The target was Mth938-like domain-containing protein, or possibly one domain of it. The site was a patch of helices and adjoining loops, rich in glutamate and arginine, and the binder was an antibody Fv. All structures and effects on binding described here were computed, and none was measured.

Target sequence: MAGGGRPPRVEAYGFGEIVIDGRRYTSDVIIRPDGVLADWWRKEGHKLHLEDLDKALEAEPEVLVIGTGYSGLMKVPEEVQEALRERGLEVVVESTRRAWRTYNQLVDKGRRVVAAFHLTC

Starting Fv: VH: QVQLVQSGAEVRKPGASTKVSCKASGYTATTYAMHWVRQAPGQGLEWMGIIYLKTASPTYAQKLQGRVTMTRDTSTSTVYMELSSLRSEDTAVYYCARQPRMNPPSNRALAYWGQGTLVTVSS VL: QSVLTQPSSVSGTPGQRVTISCSGSSSGIGYRRINWYQQLPGTAPKLLIYGNNSRPSGVPDRFSGSKSGTSASLAISGLQSEDEADYYCAAFSVLKMSVVFGGGTKLTVL

Computed backbone of the complex, before any changes:
């Protein structure tokens, strides 16, 4: 885990793949200011649980951007979103086709952003 | 200016409970959480827990889980901390403390502190 | 249990610069932001520094904070007799929704 560098930037996204700082990933990812965590695994494949976000929250984000998949089919229950807001986070939930651009925009504004992206459905 | 006024000093016997109040006044609309921190005589600060004022959702220090309860009354802008099964080592000054409105709120800085409530547990 | 380690005491003379360290494991400090509190004798703690290096309104600029890796530092320049107090570092965990305080440092002004 590298420290002191600039946050990762997403270069491209398509169904099942994402390019971040010149590297291609084919599994779900968590993007943190200090690096990319590949192979993000969830307790239920189509439903986000708060426990799925431990590695994201460990990075102490100001904003959490959740990508719900290419077609937006991963459910993010309102109770999970409220629990995140209670922790002081701004929460953005979008399909991953939109979420990666939102992530880049927030990083460009100097926000401390963590993204959790589902890459397929 | 936000002011936090706590209830007065208490003396309790071992095994009893104590309930300390913390009333907020002034600019209270900017705060979503209240912390409780205690300090035994001659010792450092020990975090006890946090309660979110919007949802009344508490999180307690692991060491105190099962003995502490934090609640709120929005109509009076008051939060409460109740500690049960008191022991002599629970003798301490109990502080409420709250975060100012800050950006980003993830810093959780405790900018406003109550005056403290001495709770003495003696047989 | 504190995972943040501070020296038990430091001292200095008026006008000097002193530093107070706060260190921990990567799990104790990690990416967490460090806040500093001043506690004058017989009083409630007062926020001195937040977010590693930010001063709230009303705190003189002779107080400064920094963080590097698993270590944070509070610096006091132009030391004054009224700076004699206990100083605590603290970290908040977004993941655990909890605060950990360092053990405290007694600053004596000689």
């Amino acid at each position: 885990m590298a420290g002191g560098g600039r946050p990762p930037r997403v270069e491209a996204y398509g169904f099942g793949e994402i390019v971040i700082d010149g590297r291609r990933y084919t599994s779900d990812v968590i993007i943190r200011p200090d690096g990319v965590l590949a192979d993000w695994w969830r307790k239920e494949g189509h439903k986000l649980h708060l426990e799925d976000l431990d590695k994201a929250l460990e990075a102490e984000p100001e904003v959490l951007v959740i990508g719900t998949g290419y077609s937006g089919l991963m459910k993010v229950p309102e109770e999970v979103q409220e629990a995140l807001r209670e922790r002081g986070l701004e929460v953005v939930v979008e399909s991953t086709r939109r979420a990666w651009r939102t992530y880049n925009q927030l990083v460009d504004k100097g926000r401390r952003v963590v993204a959790a992206f589902h890459l397929t459905c | 200016q936000v002011q936090l006024v706590q209830s007065g000093a208490e003396v309790r016997k071992p095994g009893a409970s104590t309930k300390v109040s913390c009333k907020a006044s002034g600019y209270t609309a900017t705060t979503y959480a209240m912390h409780w921190v205690r300090q035994a005589p001659g010792q450092g600060l020990e975090w006890m827990g946090i309660i979110y004022l919007k949802t009344a959702s508490p999180t307690y220090a692991q060491k105190l889980q099962g003995r502490v309860t934090m609640t709120r009354d929005t109509s009076t802008s008051t939060v409460y901390m109740e500690l049960s099964s008191l022991r002599s080592e629970d003798t301490a000054v109990y502080y409420c403390a709250r975060q100012p409105r800050m950006n980003p709120p993830s810093n959780r800085a405790l900018a406003y502190w109550g005056q403290g409530t001495l709770v003495t547990v003696s047989s | 249990q504190s995972v943040l380690t501070q020296p038990s005491s430091v001292s200095g003379t008026p006008g000097q610069r002193v530093t107070i360290s706060c260190s921990g494991s990567s799990s104790g400090i990690g990416y967490r932001r460090i806040n500093w509190y001043q506690q004058l004798p017989g009083t409630a703690p007062k926020l001195l520094i937040y977010g590693n290096n930010s001063r709230p309104s009303g705190v003189p600029d002779r107080f400064s904070g920094s963080k590097s890796g698993t270590s944070a530092s509070l610096a006091i320049s132009g030391l004054q007799s009224e700076d004699e107090a206990d100083y605590y570092c603290a970290a908040f965990s977004v993941l655990k929704m909890s605060v950990v305080f360092g053990g405290g440092t007694k600053l004596t002004v000689l």

Numbering is sequential along each chain. Antibody residues are marked HC (heavy chain) or LC (light chain), and unmarked residues belong to the target. At the start, CDR-H2 lay against E82 and E86, CDR-H3 against R87 and G88, and the LC loops around L57, E60 and R87.

The first mutant combined HC N103D, LC R33K and LC S93T. HC N103 had no steady contact, LC R33 sat near the like-charged R112, and LC S93 grazed E60. Judged against the starting design, its predicted hold on the target was far looser. It had no reliable pose, so contacts could not explain the loss, and it was dropped.

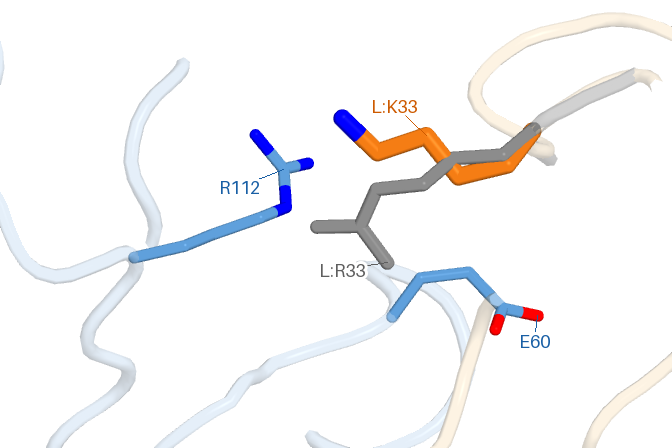
LC R33K near E60 and R112, laid onto the earlier pose, with the old side chain gray, the new one orange and target residues blue. Here and below, any dashes link polar atoms that lie close in one sampled model; some don't hold up in repeat predictions, and the text doesn't count them.

HC L53T replaced a CDR-H2 leucine that had no steady target contact. With it in place, predicted binding rose, making this the best design so far. The threonine made no steady contact either, so the interface offered no direct explanation.

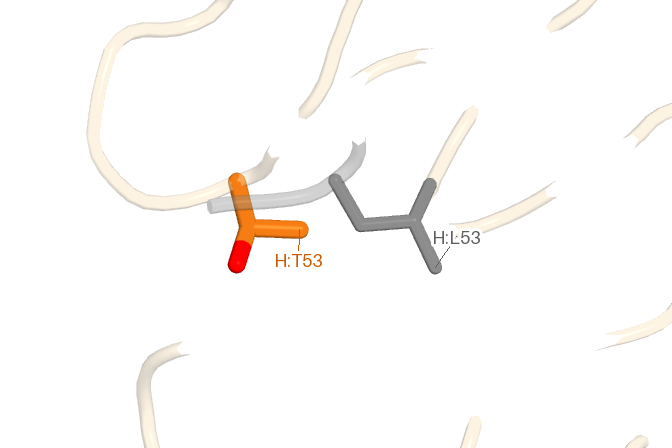
HC L53T, with no target residue close enough to draw.

HC Y52F came with LC V94L. HC Y52 had packed on E86 and hydrogen-bonded to its backbone, while LC V94 had touched E60 and L89 and made backbone hydrogen bonds to E60 and R87. Judged against the best design so far, the pair conferred improved predicted binding, and both were kept. HC F52 still lay against E86 without the hydrogen bond, and HC T55 lost its own bond to E86. LC L94 kept its backbone bonds and added packing on P61 and R87. The longer side chain may have filled this partly nonpolar spot better, though its effect was not isolated.

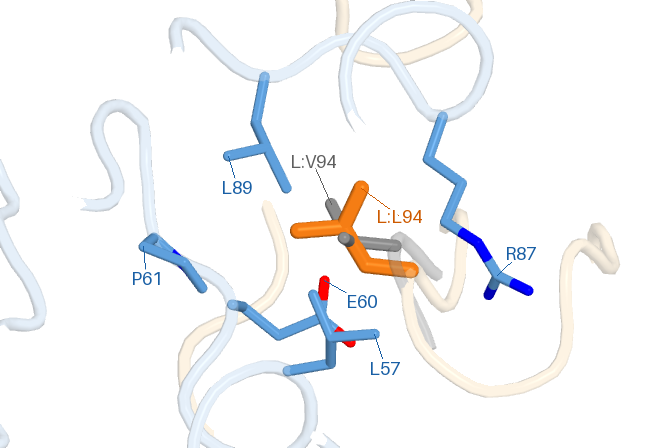
LC V94L among L57, E60, P61, R87 and L89.

LC Y31R and LC L95I altered a tyrosine resting on D34, A59, E60 and R112, and a leucine that met D54 and L57 and hydrogen-bonded through its backbone to R87. Calculations indicated that they strongly disfavored complex formation, and neither was kept. No dependable pose emerged. Positive charge beside R112 could have been costly, as could branching next to a hydrogen-bonded backbone.

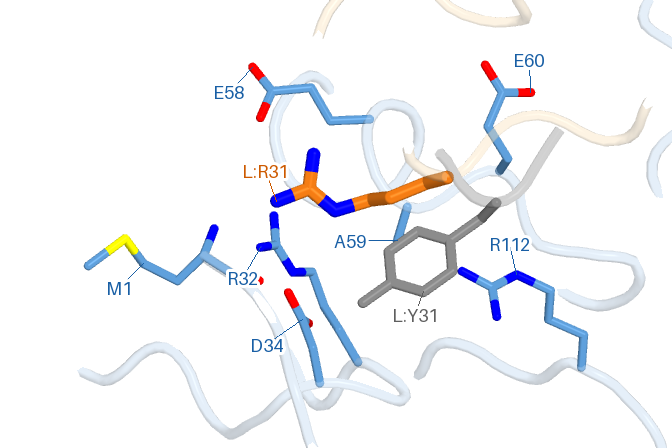
LC Y31R near D34, A59, E60 and R112.

The next mutant carried HC F52M, LC R33K, LC F92W and LC L94R. HC F52 had rested on E86, LC R33 had formed a salt bridge with E62, LC F92 had brushed E60 and R87, and LC L94 had nestled among E60, P61, R87 and L89. Its modelled hold was far looser than that of the best design so far, and it was discarded. Its placement was uncertain. Arginine in the leucine's spot beside R87 was one plausible cause among four substitutions.

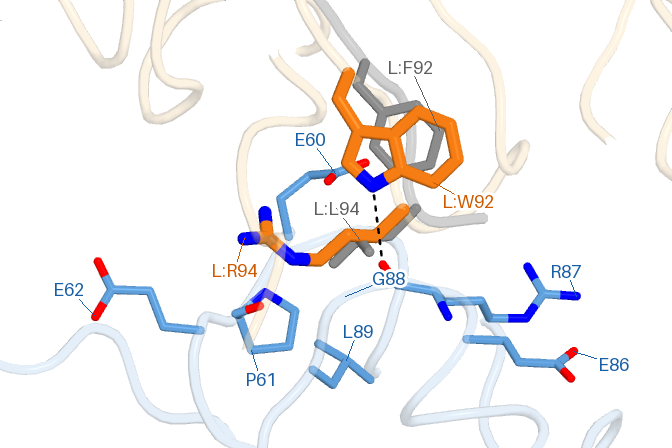
LC L94R and LC F92W near E60, P61, R87 and L89.

HC R108N shortened a CDR-H3 arginine that only skimmed R87 and G88 in this design. With asparagine in place, predicted binding stayed about level, and arginine was retained. The asparagine had no steady contact, suggesting that the position contributed little in this pose.

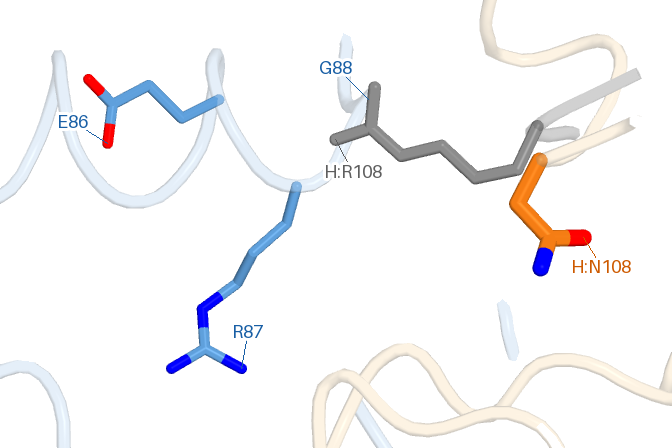
HC R108N near E86, R87 and G88.

HC T55L, LC Y31F and LC R32K were made together. HC T55 had grazed E86, LC Y31 had covered D34, A59, E60 and R112, and LC R32 had formed a salt bridge with E60. The set conferred improved computed binding and was carried forward. LC F31 kept the same partners, so the hydroxyl appeared dispensable. LC K32 touched E60 without the salt bridge, HC L55 had no steady contact, and HC P105 gained packing on G88. These changes did not clearly account for the gain.

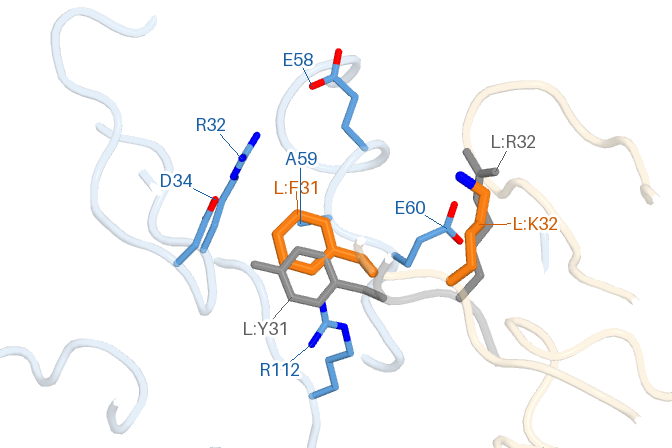
LC Y31F and LC R32K near D34, A59, E60 and R112.

Another mutant joined HC T31K, HC K54Y, HC Q99M and LC M97A. HC T31 and HC Q99 had lacked steady contacts, HC K54 had brushed E82 and E86, and LC M97 had leaned on R87. Calculations indicated that the combination favored complex formation, and it became the best design so far. The pose shifted. HC Y54 packed on E82 and A83, HC L55 reached E79, and the backbones of HC Y54 and HC A33 hydrogen-bonded to E86, which HC K31 grazed. HC M99 lay against R87 as LC A97 largely withdrew, while LC F31 left D34 and A59. Broader coverage of the helix bearing E86 probably helped, but no single substitution could be credited.

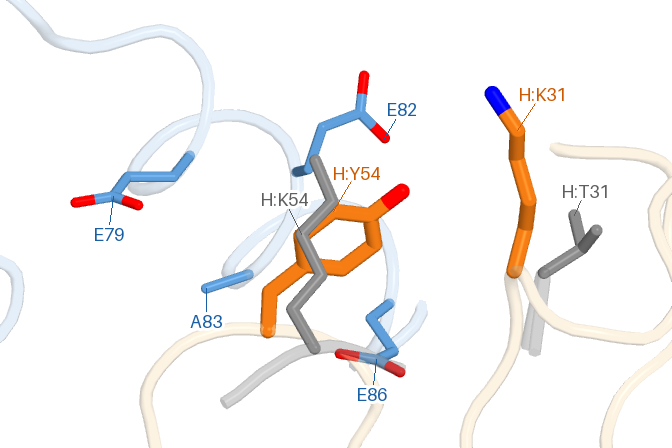
HC K54Y and HC T31K near E79, E82, A83 and E86, with the old binder laid onto the new pose.

LC G28K added a charge at a CDR-L1 position with no steady contact. Judged against the best design so far, the predicted hold was neither firmer nor looser, and glycine stayed. The lysine also made no lasting contact, so it was probably too distant to exploit the acidic surface.

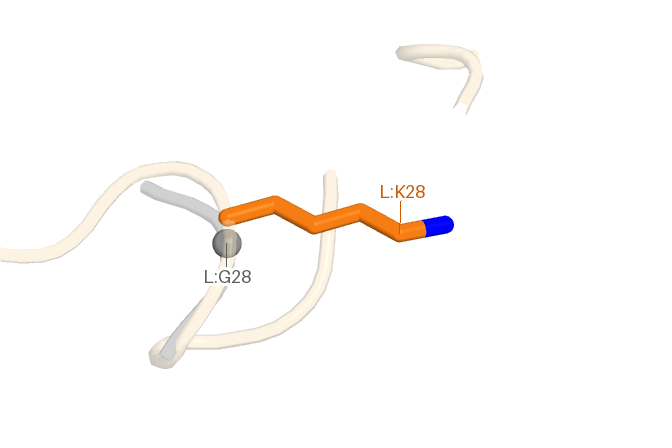
LC G28K, with no target residue within drawing range.

HC R108E was paired with LC R33Y. In the shifted pose, HC R108 had formed a salt bridge with E60, hydrogen-bonded to the backbones of P61 and G88, and packed on G88. LC R33 had rested on E62. With both substitutions in place, predicted binding fell sharply, and they were dropped. HC E108 only skimmed R87 and G88, and LC F31 lost R112, although LC Y33 gained a hydrogen bond to E62. Glutamate can neither pair with E60 nor donate bonds to backbone carbonyls, making it the likelier culprit.

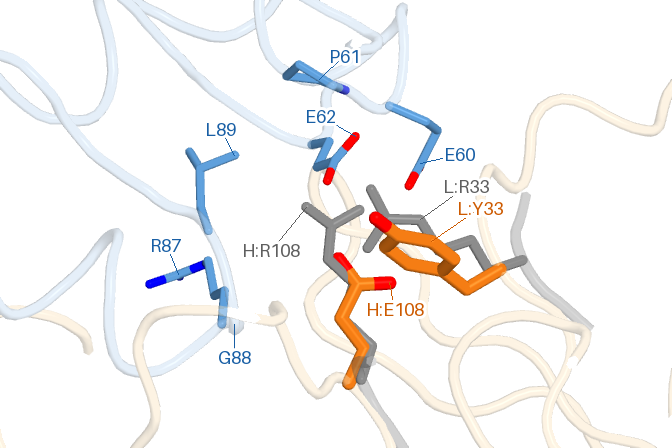
HC R108E and LC R33Y near E60, P61, E62 and G88.

HC F52R, HC T53H, HC A56D and HC N103Y followed. HC F52 had packed on E86 and R87, and HC T53 had bonded to E86 through both backbone and side chain. HC A56 had grazed R87, and HC N103 had grazed R85, G88 and L89. The set conferred essentially no change in predicted binding and was not adopted. HC R52 still touched E86 but brought like charge near R87, HC H53 kept only the backbone bond, and the other two had no steady contact. New packing of HC L55 on L50 and LC A97 on R87 may have compensated.

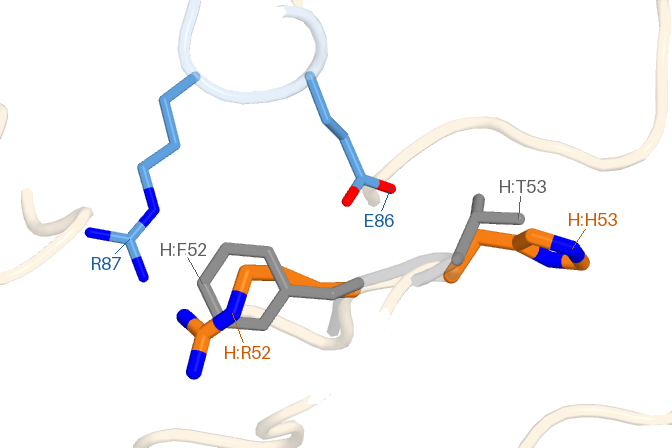
HC F52R and HC T53H beside E86 and R87.

HC K31H and HC A33K came with LC F31N and LC L94R. HC K31 had brushed E86, HC A33 had packed and bonded there, LC F31 had lain on R112, and LC L94 had contacted L57, E60, P61, R87 and L89. Calculations indicated that this mutant strongly disfavored complex formation, and it was set aside. No trustworthy pose was found. LC L94R again fell under suspicion, though a long lysine replacing HC A33 might also have crowded E86.

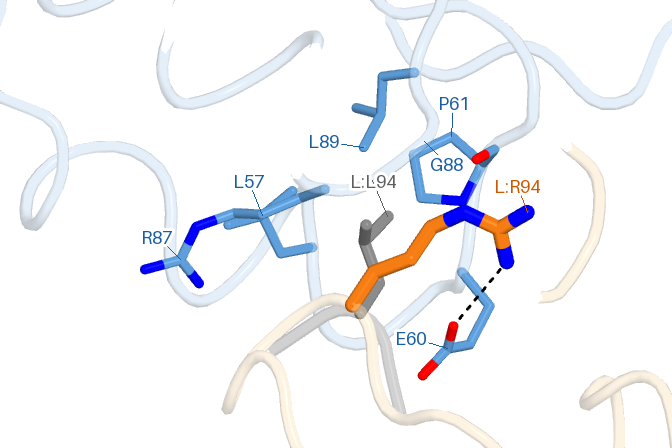
LC L94R among L57, E60, P61, R87 and L89.

HC N103L, HC R108N and LC G30V formed the next mutant. HC N103 had lightly touched R85, G88 and L89, HC R108 had linked E60, P61 and G88, and LC G30 had no steady contact. The predicted hold was looser than that of the best design so far, which stood. HC N108 merely brushed R87 and G88, LC V30 grazed E60, and HC L103 made no steady contact. LC R33 gained a bond to the P61 backbone, but the like-charged LC K32 replaced LC F31 against R112. Losing the arginine's bonds was a likely cause.

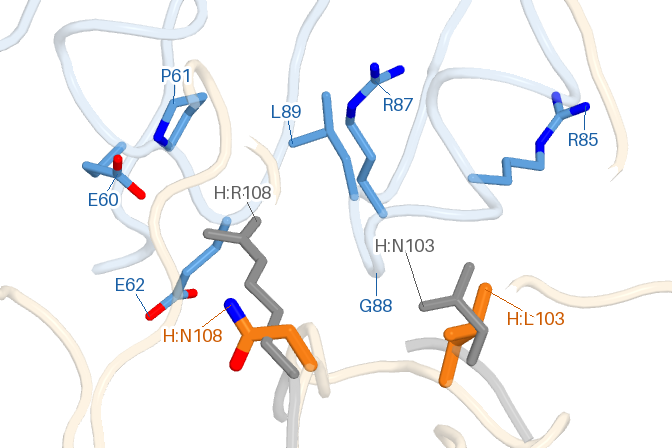
HC R108N and HC N103L near E60, P61, R85 and G88.

HC R108N and LC G30V were also tried as a pair, replacing the same E60-bound arginine and noncontacting glycine. With these in place, modelled binding fell, and neither was kept. Neither new residue had a steady contact, and HC M99 lost R87, though LC R33 bonded to the G88 backbone. HC N103L was thus unnecessary for a decline. HC R108N alone had been neutral before the pose shifted, so the arginine probably mattered only once it engaged E60, although a cost from LC G30V could not be excluded.

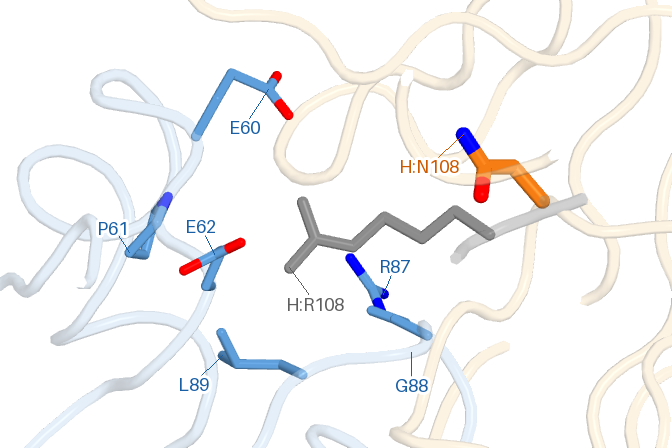
HC R108N near E60, P61 and G88.

The best design overall carried HC T31K, Y52F, L53T, K54Y, T55L and Q99M, with LC Y31F, R32K, V94L and M97A. It was predicted to bind far better than the start, with a confidently modelled interface.

Final Fv: VH: QVQLVQSGAEVRKPGASTKVSCKASGYTATKYAMHWVRQAPGQGLEWMGIIFTYLASPTYAQKLQGRVTMTRDTSTSTVYMELSSLRSEDTAVYYCARMPRMNPPSNRALAYWGQGTLVTVSS VL: QSVLTQPSSVSGTPGQRVTISCSGSSSGIGFKRINWYQQLPGTAPKLLIYGNNSRPSGVPDRFSGSKSGTSASLAISGLQSEDEADYYCAAFSLLKASVVFGGGTKLTVL

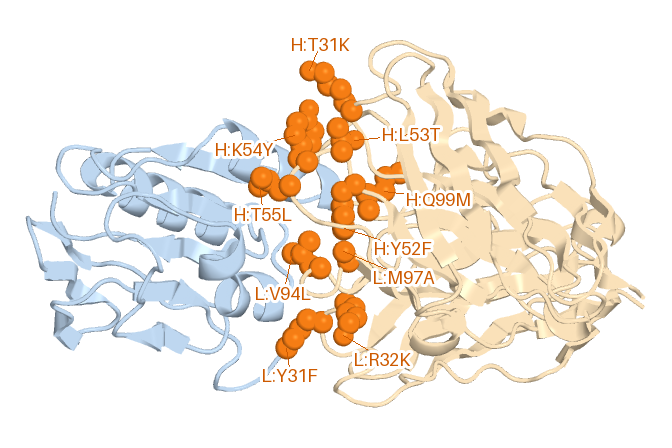
The final complex, with the target pale blue, the binder pale orange and side chains that differ from the start as orange spheres.

Overall, the predictions favored nonpolar packing anchored by backbone hydrogen bonds on this charged site. E86 took bonds from HC A33, HC T53 and HC Y54. Aromatic or aliphatic side chains suited the surrounding helix: HC Y54 and HC L55 over E79 to A83, and HC F52 and HC M99 against R87. The favored design also placed LC L94 among L57, P61 and L89, LC L95 against D54, L57 and E58, and the LC F31 ring on R112. Positive charge fitted near E60 and E62, especially HC R108 in the final pose. The predictions argued against shortening that arginine or reversing its charge, introducing arginine at LC 31 or LC 94, and placing lysine at LC 33, although each of those losses came from a mutant with several substitutions.